# A minibinder against the flavin reductase HsaB

An arginine on a helix near the N-terminus marks the binding site on HsaB, the reductase subunit of a flavin-dependent monooxygenase from Actinomycetota. Around it lie strands, polar loops and further helices. Nothing here is measured: all structures and effects on binding are computed predictions.

Target sequence: MTTTDMVDIDPGRFRQVLAHLPTGVTVISAHGADAPIGMAANSVTSVSLDPPLILVCPAKSSSTWPKIRAAGAFCVNVMAGHHEQVTRQFAAKEADRFKGIDHTHRPTGPALCDAVAWIECTLEDEHDAGDHTIVVARVVAIEAVPDAEPLVFFRGSYGSFRAPDPS

Starting binder, 65 residues: GDEDFDLDAFVERYFDEENQELARRYFEYMREEMDDYSDKQLENLLLDFAMDYGGNASPLIAVLR

A model of the two together, with the target as the first chain:
């Protein structure tokens, strides 16, 4: 491959190819001044065991992330296989993203009741990364539902994961 | 099929008003380039973009010019 072949990456092709990397789906929730805050997110990953860190990658253009940053703490809700419509609600331009969504209080933010897992965080650091920020978060509490199946996004399809039957 | 999908309603729900026409154009671009994907898959890819950029479509200007 020559350097000329690598000069321009078409943004459409970039996203098409990256869709071949299956992802989990999350909702990041936080306590706002007047109402709960939430946003759907797919760029969450583990970083470190000691100290316990994850990262999330909000766009610089996000109107929601500045409110979560101001809260200083947030809950990462790992979405379950039946949560496609809930995820869509947390991506929508609607005024109340929590309408009809059961949740309970945690110190870091609302916890969505039917999630697969909850990862409660405080902000540790932020790094400039083009049109996004890499946010490093300190994990302060975790919980998982052992038998729940996750929502997965792969090549334009929402689905779930099922392990092969043991033989 | 296509006659049941309402792209206008979709972009109104997920994109800022000033970006809705660009989002419609991007959907049609994907339909032409990814002819092996269903409209539902293309809708979900556009949703993933909206989630990622918060309804801002400006990164797509270079693709569509």
């Amino acid at each position: 491959m020559t350097t000329t072949d690598m000069v321009d990456i078409d943004p459409g092709r970039f996203r098409q190819v990256l869709a071949h990397l299956p992802t989990g789906v999350t909702v990041i929730s936080a306590h706002g001044a007047d109402a709960p805050i939430g946003m759907a997110a797919n760029s969450v990953t583990s970083v470190s065991l000691d100290p316990p860190l994850i990262l999330v990658c909000p766009a610089k253009s996000s109107s929601t992330w500045p409110k979560i940053r101001a809260a200083g703490a947030f809950c990462v809700n790992v979405m379950a296989g039946h949560h496609e419509q809930v995820t869509r609600q947390f991506a929508a331009k609607e005024a109340d993203r929590f309408k009809g969504i059961d949740h309970t209080h945690r110190p870091t933010g609302p916890a969505l009741c039917d999630a697969v897992a909850w990862i409660e965080c405080t902000l540790e650091d932020e790094h400039d990364a083009g049109d996004h920020t890499i946010v490093v978060a300190r994990v302060v509490a975790i919980e998982a539902v052992p038998d729940a199946e996750p929502l997965v996004f792969f090549r334009g399809s929402y689905g779930s994961f099922r392990a092969p039957d043991p033989s | 099929g296509d006659e049941d999908f309402d792209l206008d309603a979709f972009v109104e729900r997920y994109f800022d008003e000033e970006n809705q026409e660009l989002a419609r154009r991007y959907f049609e671009y994907m339909r032409e380039e990814m002819d092996d994907y269903s409209d539902k898959q293309l809708e979900n890819l556009l949703l993933d973009f909206a989630m990622d950029y918060g309804g801002n479509a400006s990164p797509l200007i270079a693709v569509l010019r």

Each round makes one or more substitutions in the best design so far, the template, and is compared with it.

## The binder's helix 3, helix 4 and connecting loop

In round 1, the N56D/L60I variant gains predicted affinity and becomes the template. Binder Asp56 rests against target Ser61, as the asparagine did. Binder Ile60 grazes target Pro11, where the leucine made no lasting contact, and binder Met51 now reaches target Ala91. A slightly closer fit may be responsible, but neither substitution can be credited alone.

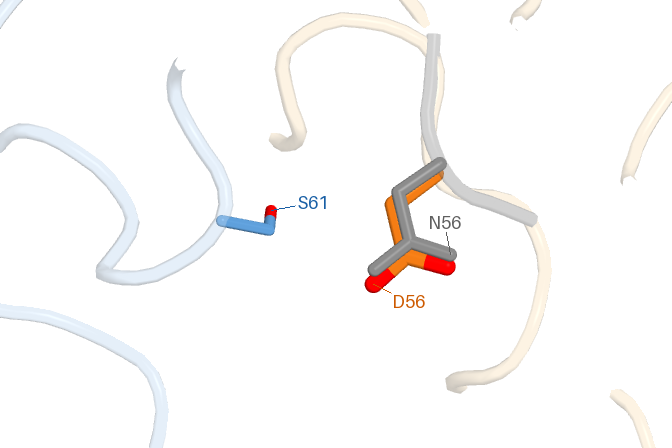
N56D beside target Ser61, with the old side chain gray, the new one orange and target residues blue. In every panel, a dashed line is a polar contact in that particular model; the text counts only contacts that most of the models share.

For R13K/D52W/D56N/P59Y in round 2, predicted binding deteriorates sharply, and the complex cannot be modelled reliably. In the template, binder Arg13 forms a salt bridge with target Glu94, while binder Asp52 pairs with target Arg15 and hydrogen-bonds to His132. A bulky, neutral tryptophan cannot replace that charge pairing, which is one plausible cause among the four changes.

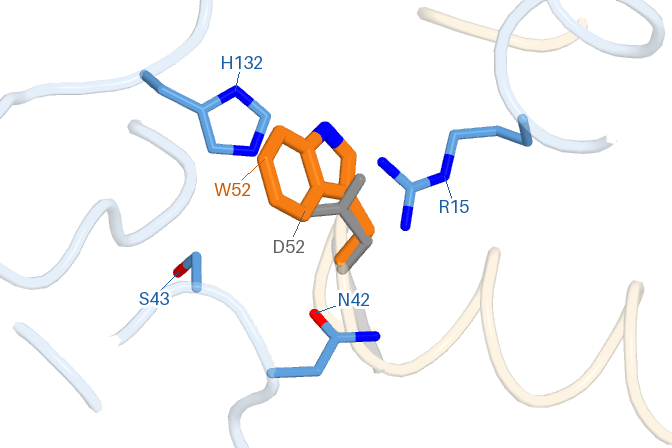
D52W with target Arg15, Asn42, Ser43 and His132.

Round 3 tests F49L, which looks neutral in silico and is not kept. Binder Leu49 lies against target Arg15 as the phenylalanine did. Binder Asp48 gains a backbone hydrogen bond with that arginine, and binder Tyr29 loses its bond to target Asp10. An aromatic ring seems unnecessary at position 49.

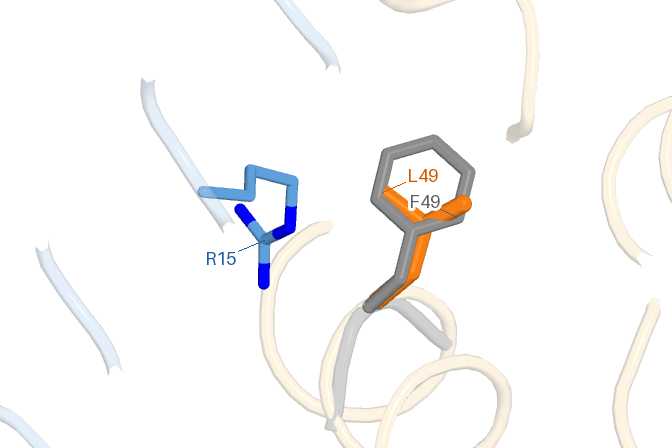
F49L beside target Arg15.

The P59W variant of round 4 loses predicted affinity. Binder Pro59 lightly contacts target Pro11 and Asp131, whereas the much larger tryptophan finds no stable partner. The backbone hydrogen bond between binder Asp52 and target His132 also disappears, suggesting that the proline helps position the neighboring residues.

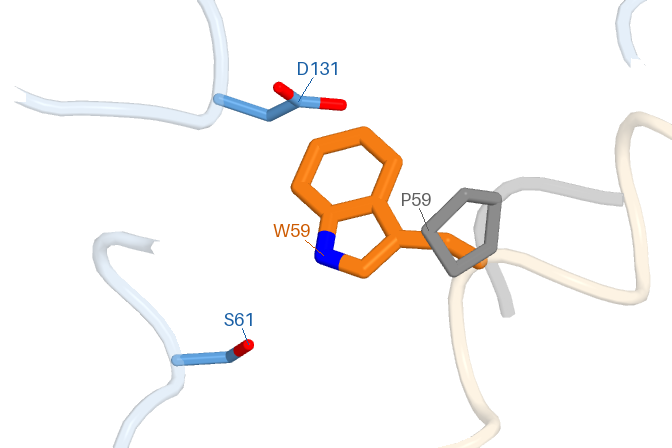
P59W with target Ser61 and Asp131.

## The rim near target Arg88 and Gly156

With Q41T in round 5, predicted binding falls steeply. Binder Gln41 hydrogen-bonds to the backbone of target Arg155 and lies over Gly156, and threonine retains only the glycine contact. The lost bond need not be the cause, since a short, β-branched side chain may also fit poorly in this helix.

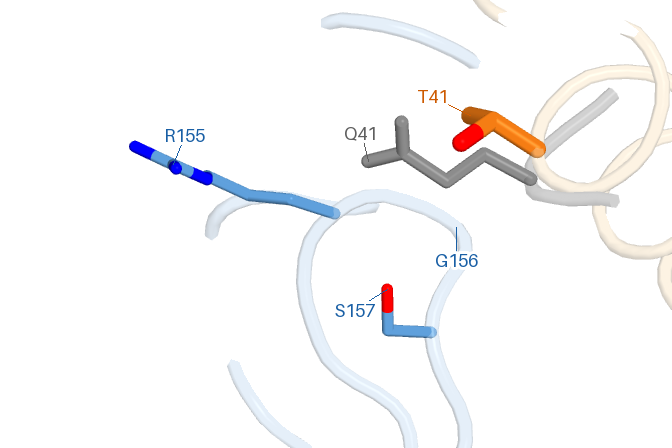
Q41T with target Arg155, Gly156 and Ser157.

In round 6, F15I/Q41E/D48N/Y53Q looks like a major downgrade in silico, with no dependable binding mode. Binder Asp48 normally pairs with target Arg15 and hydrogen-bonds to Asn42, while binder Tyr53 covers target Asp131 and His132. Removing that charge and that ring could both be costly, although their effects cannot be separated from the other changes.

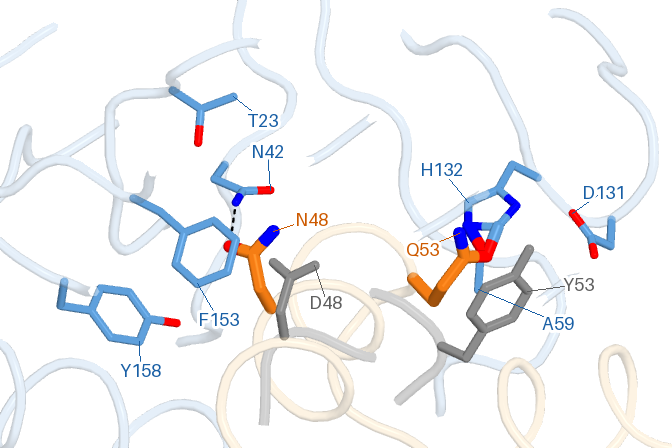
Y53Q and D48N with nearby target residues, including Asn42, Asp131, His132 and Phe153.

Round 7 gives the K40L/P59M variant, which loses much of its predicted affinity. Binder Lys40 sits near the like charge of target Arg88, but also pairs with Glu84 in the starting design. Leucine merely brushes target Gly156, so removing the apparent repulsion does not rescue this variant. Binder Met59 keeps only a faint contact with target Asp131, and binder Asp52 again loses its backbone bond to target His132, as in round 4.

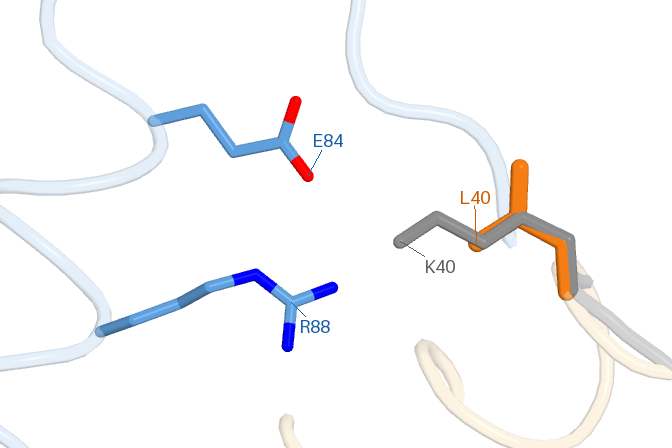
K40L with target Glu84 and Arg88.

For Y14W in round 8, predicted binding deteriorates severely, and no credible complex emerges. Binder Tyr14 nestles against target Arg88, Ala91 and Ala92. Because the substitution is made alone, it shows that another aromatic residue does not necessarily serve here. The larger indole probably does not fit against this helical surface.

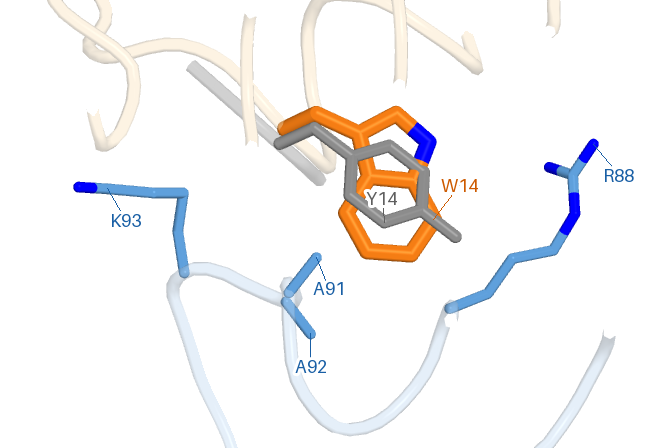
Y14W with target Arg88, Ala91, Ala92 and Lys93.

Q41E, in round 9, makes little difference in silico and is not adopted. Binder Glu41 still covers target Gly156 but lacks the hydrogen bond to the Arg155 backbone, so that bond appears dispensable. Glutamate shares the length and shape of glutamine, which may explain why it is tolerated where threonine is not. The result also points to the other substitutions as the likelier problem in round 6.

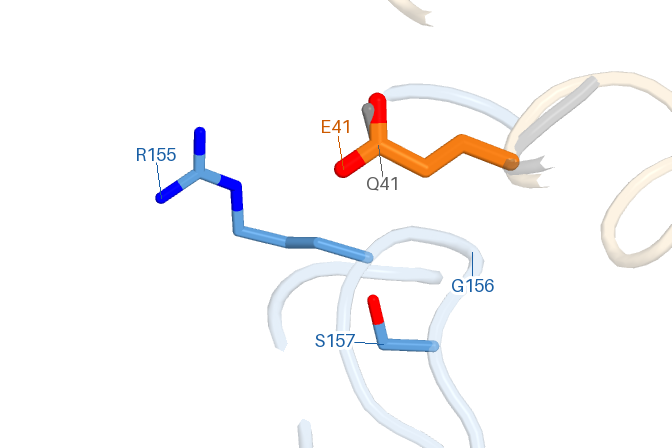
Q41E with target Arg155, Gly156 and Ser157.

## The face toward the target's N-terminal helix

In round 10, the D16S/M34Y/Y37L/Q41D variant suffers a large loss of predicted affinity. Binder Tyr34 trades the methionine's contact with target Gln16 for contacts with target Asp10 and Arg13, and binder Leu37 skims that glutamine. Binder Ser16 cannot maintain the salt bridge to target Lys93, and the short Asp41 no longer engages the target. Binder Leu45 also leaves target Phe153, and binder residues 52 and 54 lose backbone hydrogen bonds. The new contacts apparently fail to offset these losses.

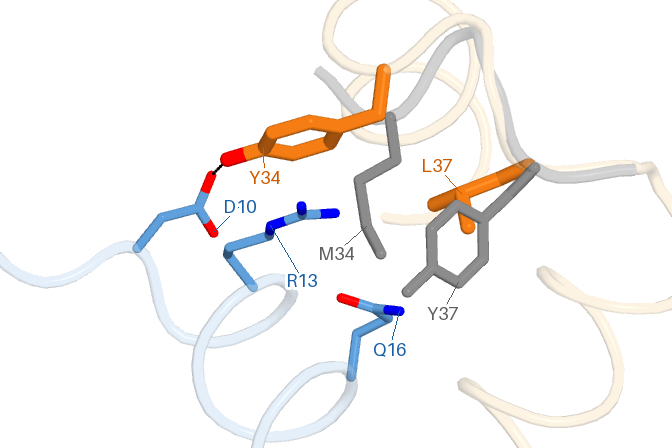
M34Y and Y37L with target Asp10, Arg13 and Gln16, the old binder laid onto the new pose.

With V63I in round 11, predicted binding improves, and the variant becomes the template. Binder Val63 contacts target Pro11, and isoleucine extends that contact to Gly12. The extra methylene plausibly fills space beside these small residues. Binder Asp56 also gains a hydrogen bond to target Ser61, although binder Tyr29 loses its bond to target Asp10.

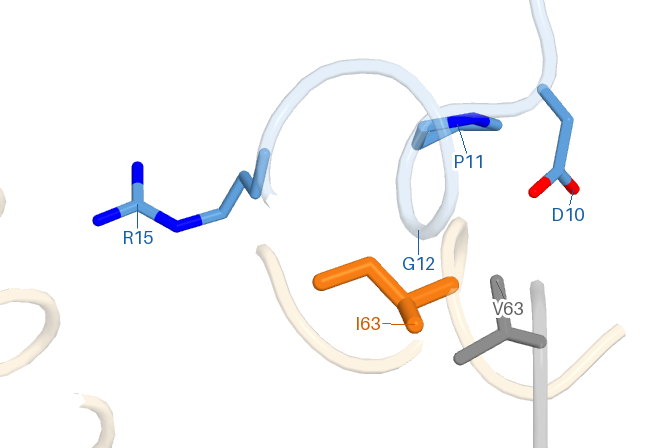
V63I with target Asp10, Pro11, Gly12 and Arg15.

Round 12 examines Y26R, which looks far weaker in silico and yields no trustworthy complex. Binder Tyr26 only grazes target Arg15, so its contacts hardly explain an effect this large. The new positive charge may repel that arginine, or the tyrosine may support the binder's own fold.

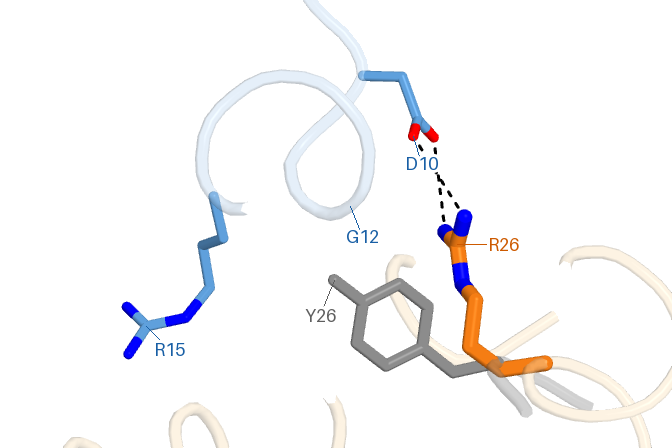
Y26R with target Asp10, Gly12 and Arg15.

## Along the binder's helix 3 and its flanks

The F10R/Q41I variant of round 13 loses predicted affinity heavily. Binder Arg10 puts a positive charge near target Arg88, which the phenylalanine touched lightly. Binder Ile41 keeps only the contact with target Gly156, and binder Asp56 loses its hydrogen bond to target Ser61. Both repulsion and β-branching, as with threonine in round 5, are plausible causes.

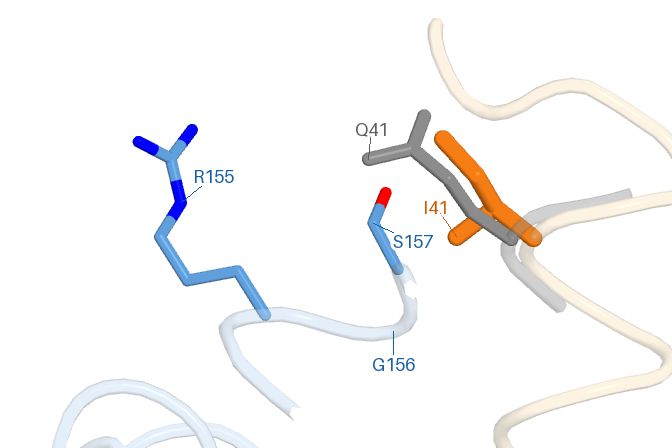
Q41I with target Arg155, Gly156 and Ser157.

For D52N/Y53F/D56V/I63L in round 14, predicted binding worsens greatly, leaving the binder's placement uncertain. These modest-looking changes remove the charge that pairs binder Asp52 with target Arg15, the Tyr53 hydroxyl facing target Asp131, and the Asp56 carboxylate facing target Ser61. They also reshape the side chain beside target Pro11. The combined polar losses may be responsible.

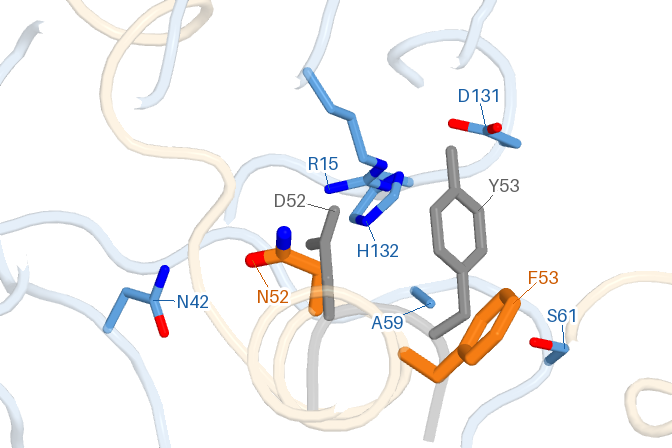
Y53F and D52N with nearby target residues, including Arg15, Asp131 and His132.

In round 15, D16W/N44I/F49Q/A62V looks like a steep downgrade in silico, without a convincing bound structure. Binder Asn44 hydrogen-bonds to target Arg88 and the Gly156 backbone, which an isoleucine side chain cannot do. Binder Trp16 cannot form the salt bridge to target Lys93, and binder Gln49 puts a polar group where a hydrophobic one covered target Arg15. No single cause is isolated.

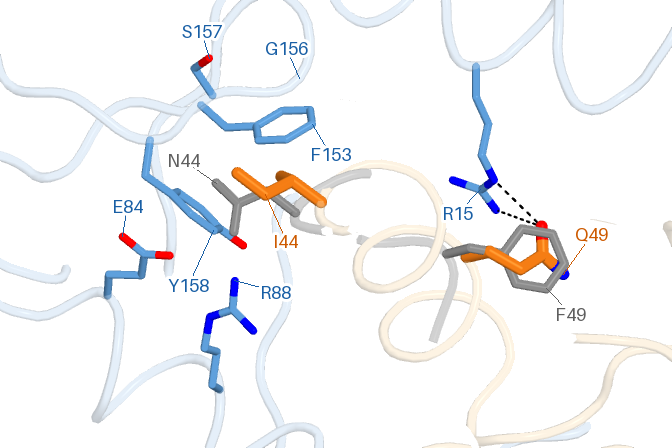
N44I and F49Q with nearby target residues, including Arg15, Arg88 and Gly156.

The F5V/M51I/G54D/I61R variant of round 16 gains predicted affinity and becomes the template. Binder Gly54 offered only a backbone hydrogen bond to target Lys93. Aspartate keeps it, adds hydrogen bonds to target Ser62, Ser63 and Thr64, and forms a salt bridge with Arg97. Hydroxyls and backbone amides suit a carboxylate, so this network is the likeliest source of the gain, though it is not tested alone. Binder Ile51 retains the methionine's contacts with target Ala40, Ala41 and Ala91, but not Thr87. Binder positions 5 and 61 remain without stable target contacts, and binder Lys40 loses its salt bridge to target Glu84.

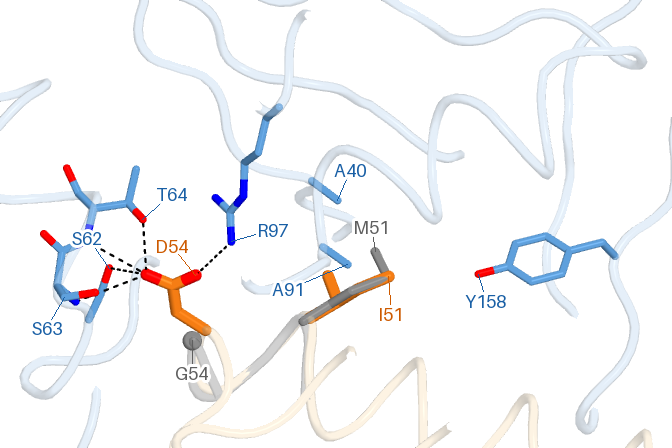
M51I and G54D with nearby target residues, including Ala40, Ser62, Thr64, Ala91 and Arg97.

With F15Y/E33Q/Y53G/A62L in round 17, predicted binding drops sharply. Binder Gly53 makes a backbone hydrogen bond to target Ser61 but abandons the tyrosine's contacts with Asp131 and His132. Nearby, binder Asp52, Asp54 and Asp56 each lose a hydrogen bond, although Asp54 gains another. Binder Leu62 meets target Pro11 more fully, while positions 15 and 33 stay peripheral. Loss of the ring probably loosens this region.

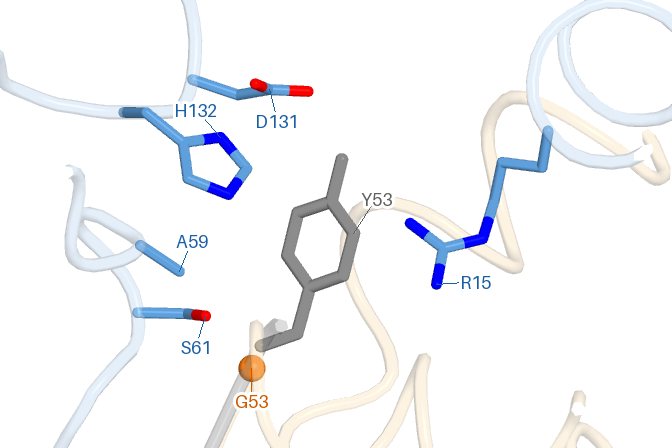
Y53G with target Arg15, Ala59, Ser61, Asp131 and His132.

## The interface as a whole

The best design is the round 16 template, which carries F5V/M51I/G54D/N56D/L60I/I61R/V63I. It is predicted to bind far better than the starting design, with a confidently modelled interface.

Final binder: GDEDVDLDAFVERYFDEENQELARRYFEYMREEMDDYSDKQLENLLLDFAIDYDGDASPIRAILR

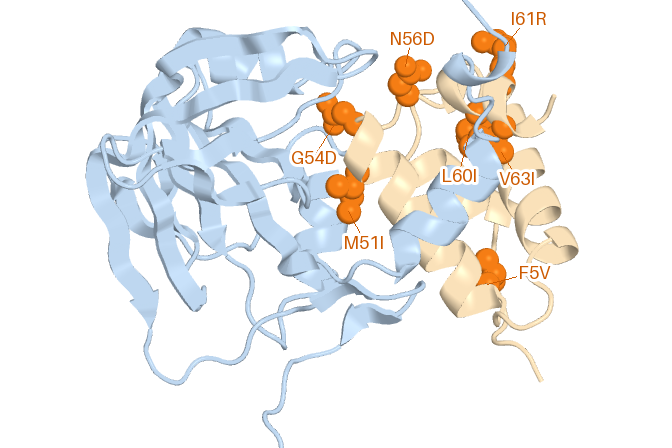
The final complex, with the target pale blue, the binder pale orange and side chains that differ from the start as orange spheres.

The predictions favor a binder that meets this target's basic residues with carboxylates: Asp48 and Asp52 at target Arg15, Asp54 at Arg97 and the Ser62–Thr64 segment, Asp16 at Lys93, and Glu43 at Arg88. Binder Arg13 and Asn44 add polar links to target Glu94 and Arg88, respectively. Support for these comes from modelled contacts and combined substitutions.

Between the polar contacts, the predictions favor closely fitted side chains on the binder: tyrosine at 14 and 53, leucine at 45 and 47, a hydrophobic residue at 49 and 51, and isoleucine at 63. Position 41 prefers the length of glutamine or glutamate, and Pro59 and Tyr26 are best retained despite their light contacts. The predictions disfavor tryptophan at 14 or 59, short or β-branched residues at 41, removal of the carboxylates facing target Arg15, and new positive charge near target Arg15 or Arg88.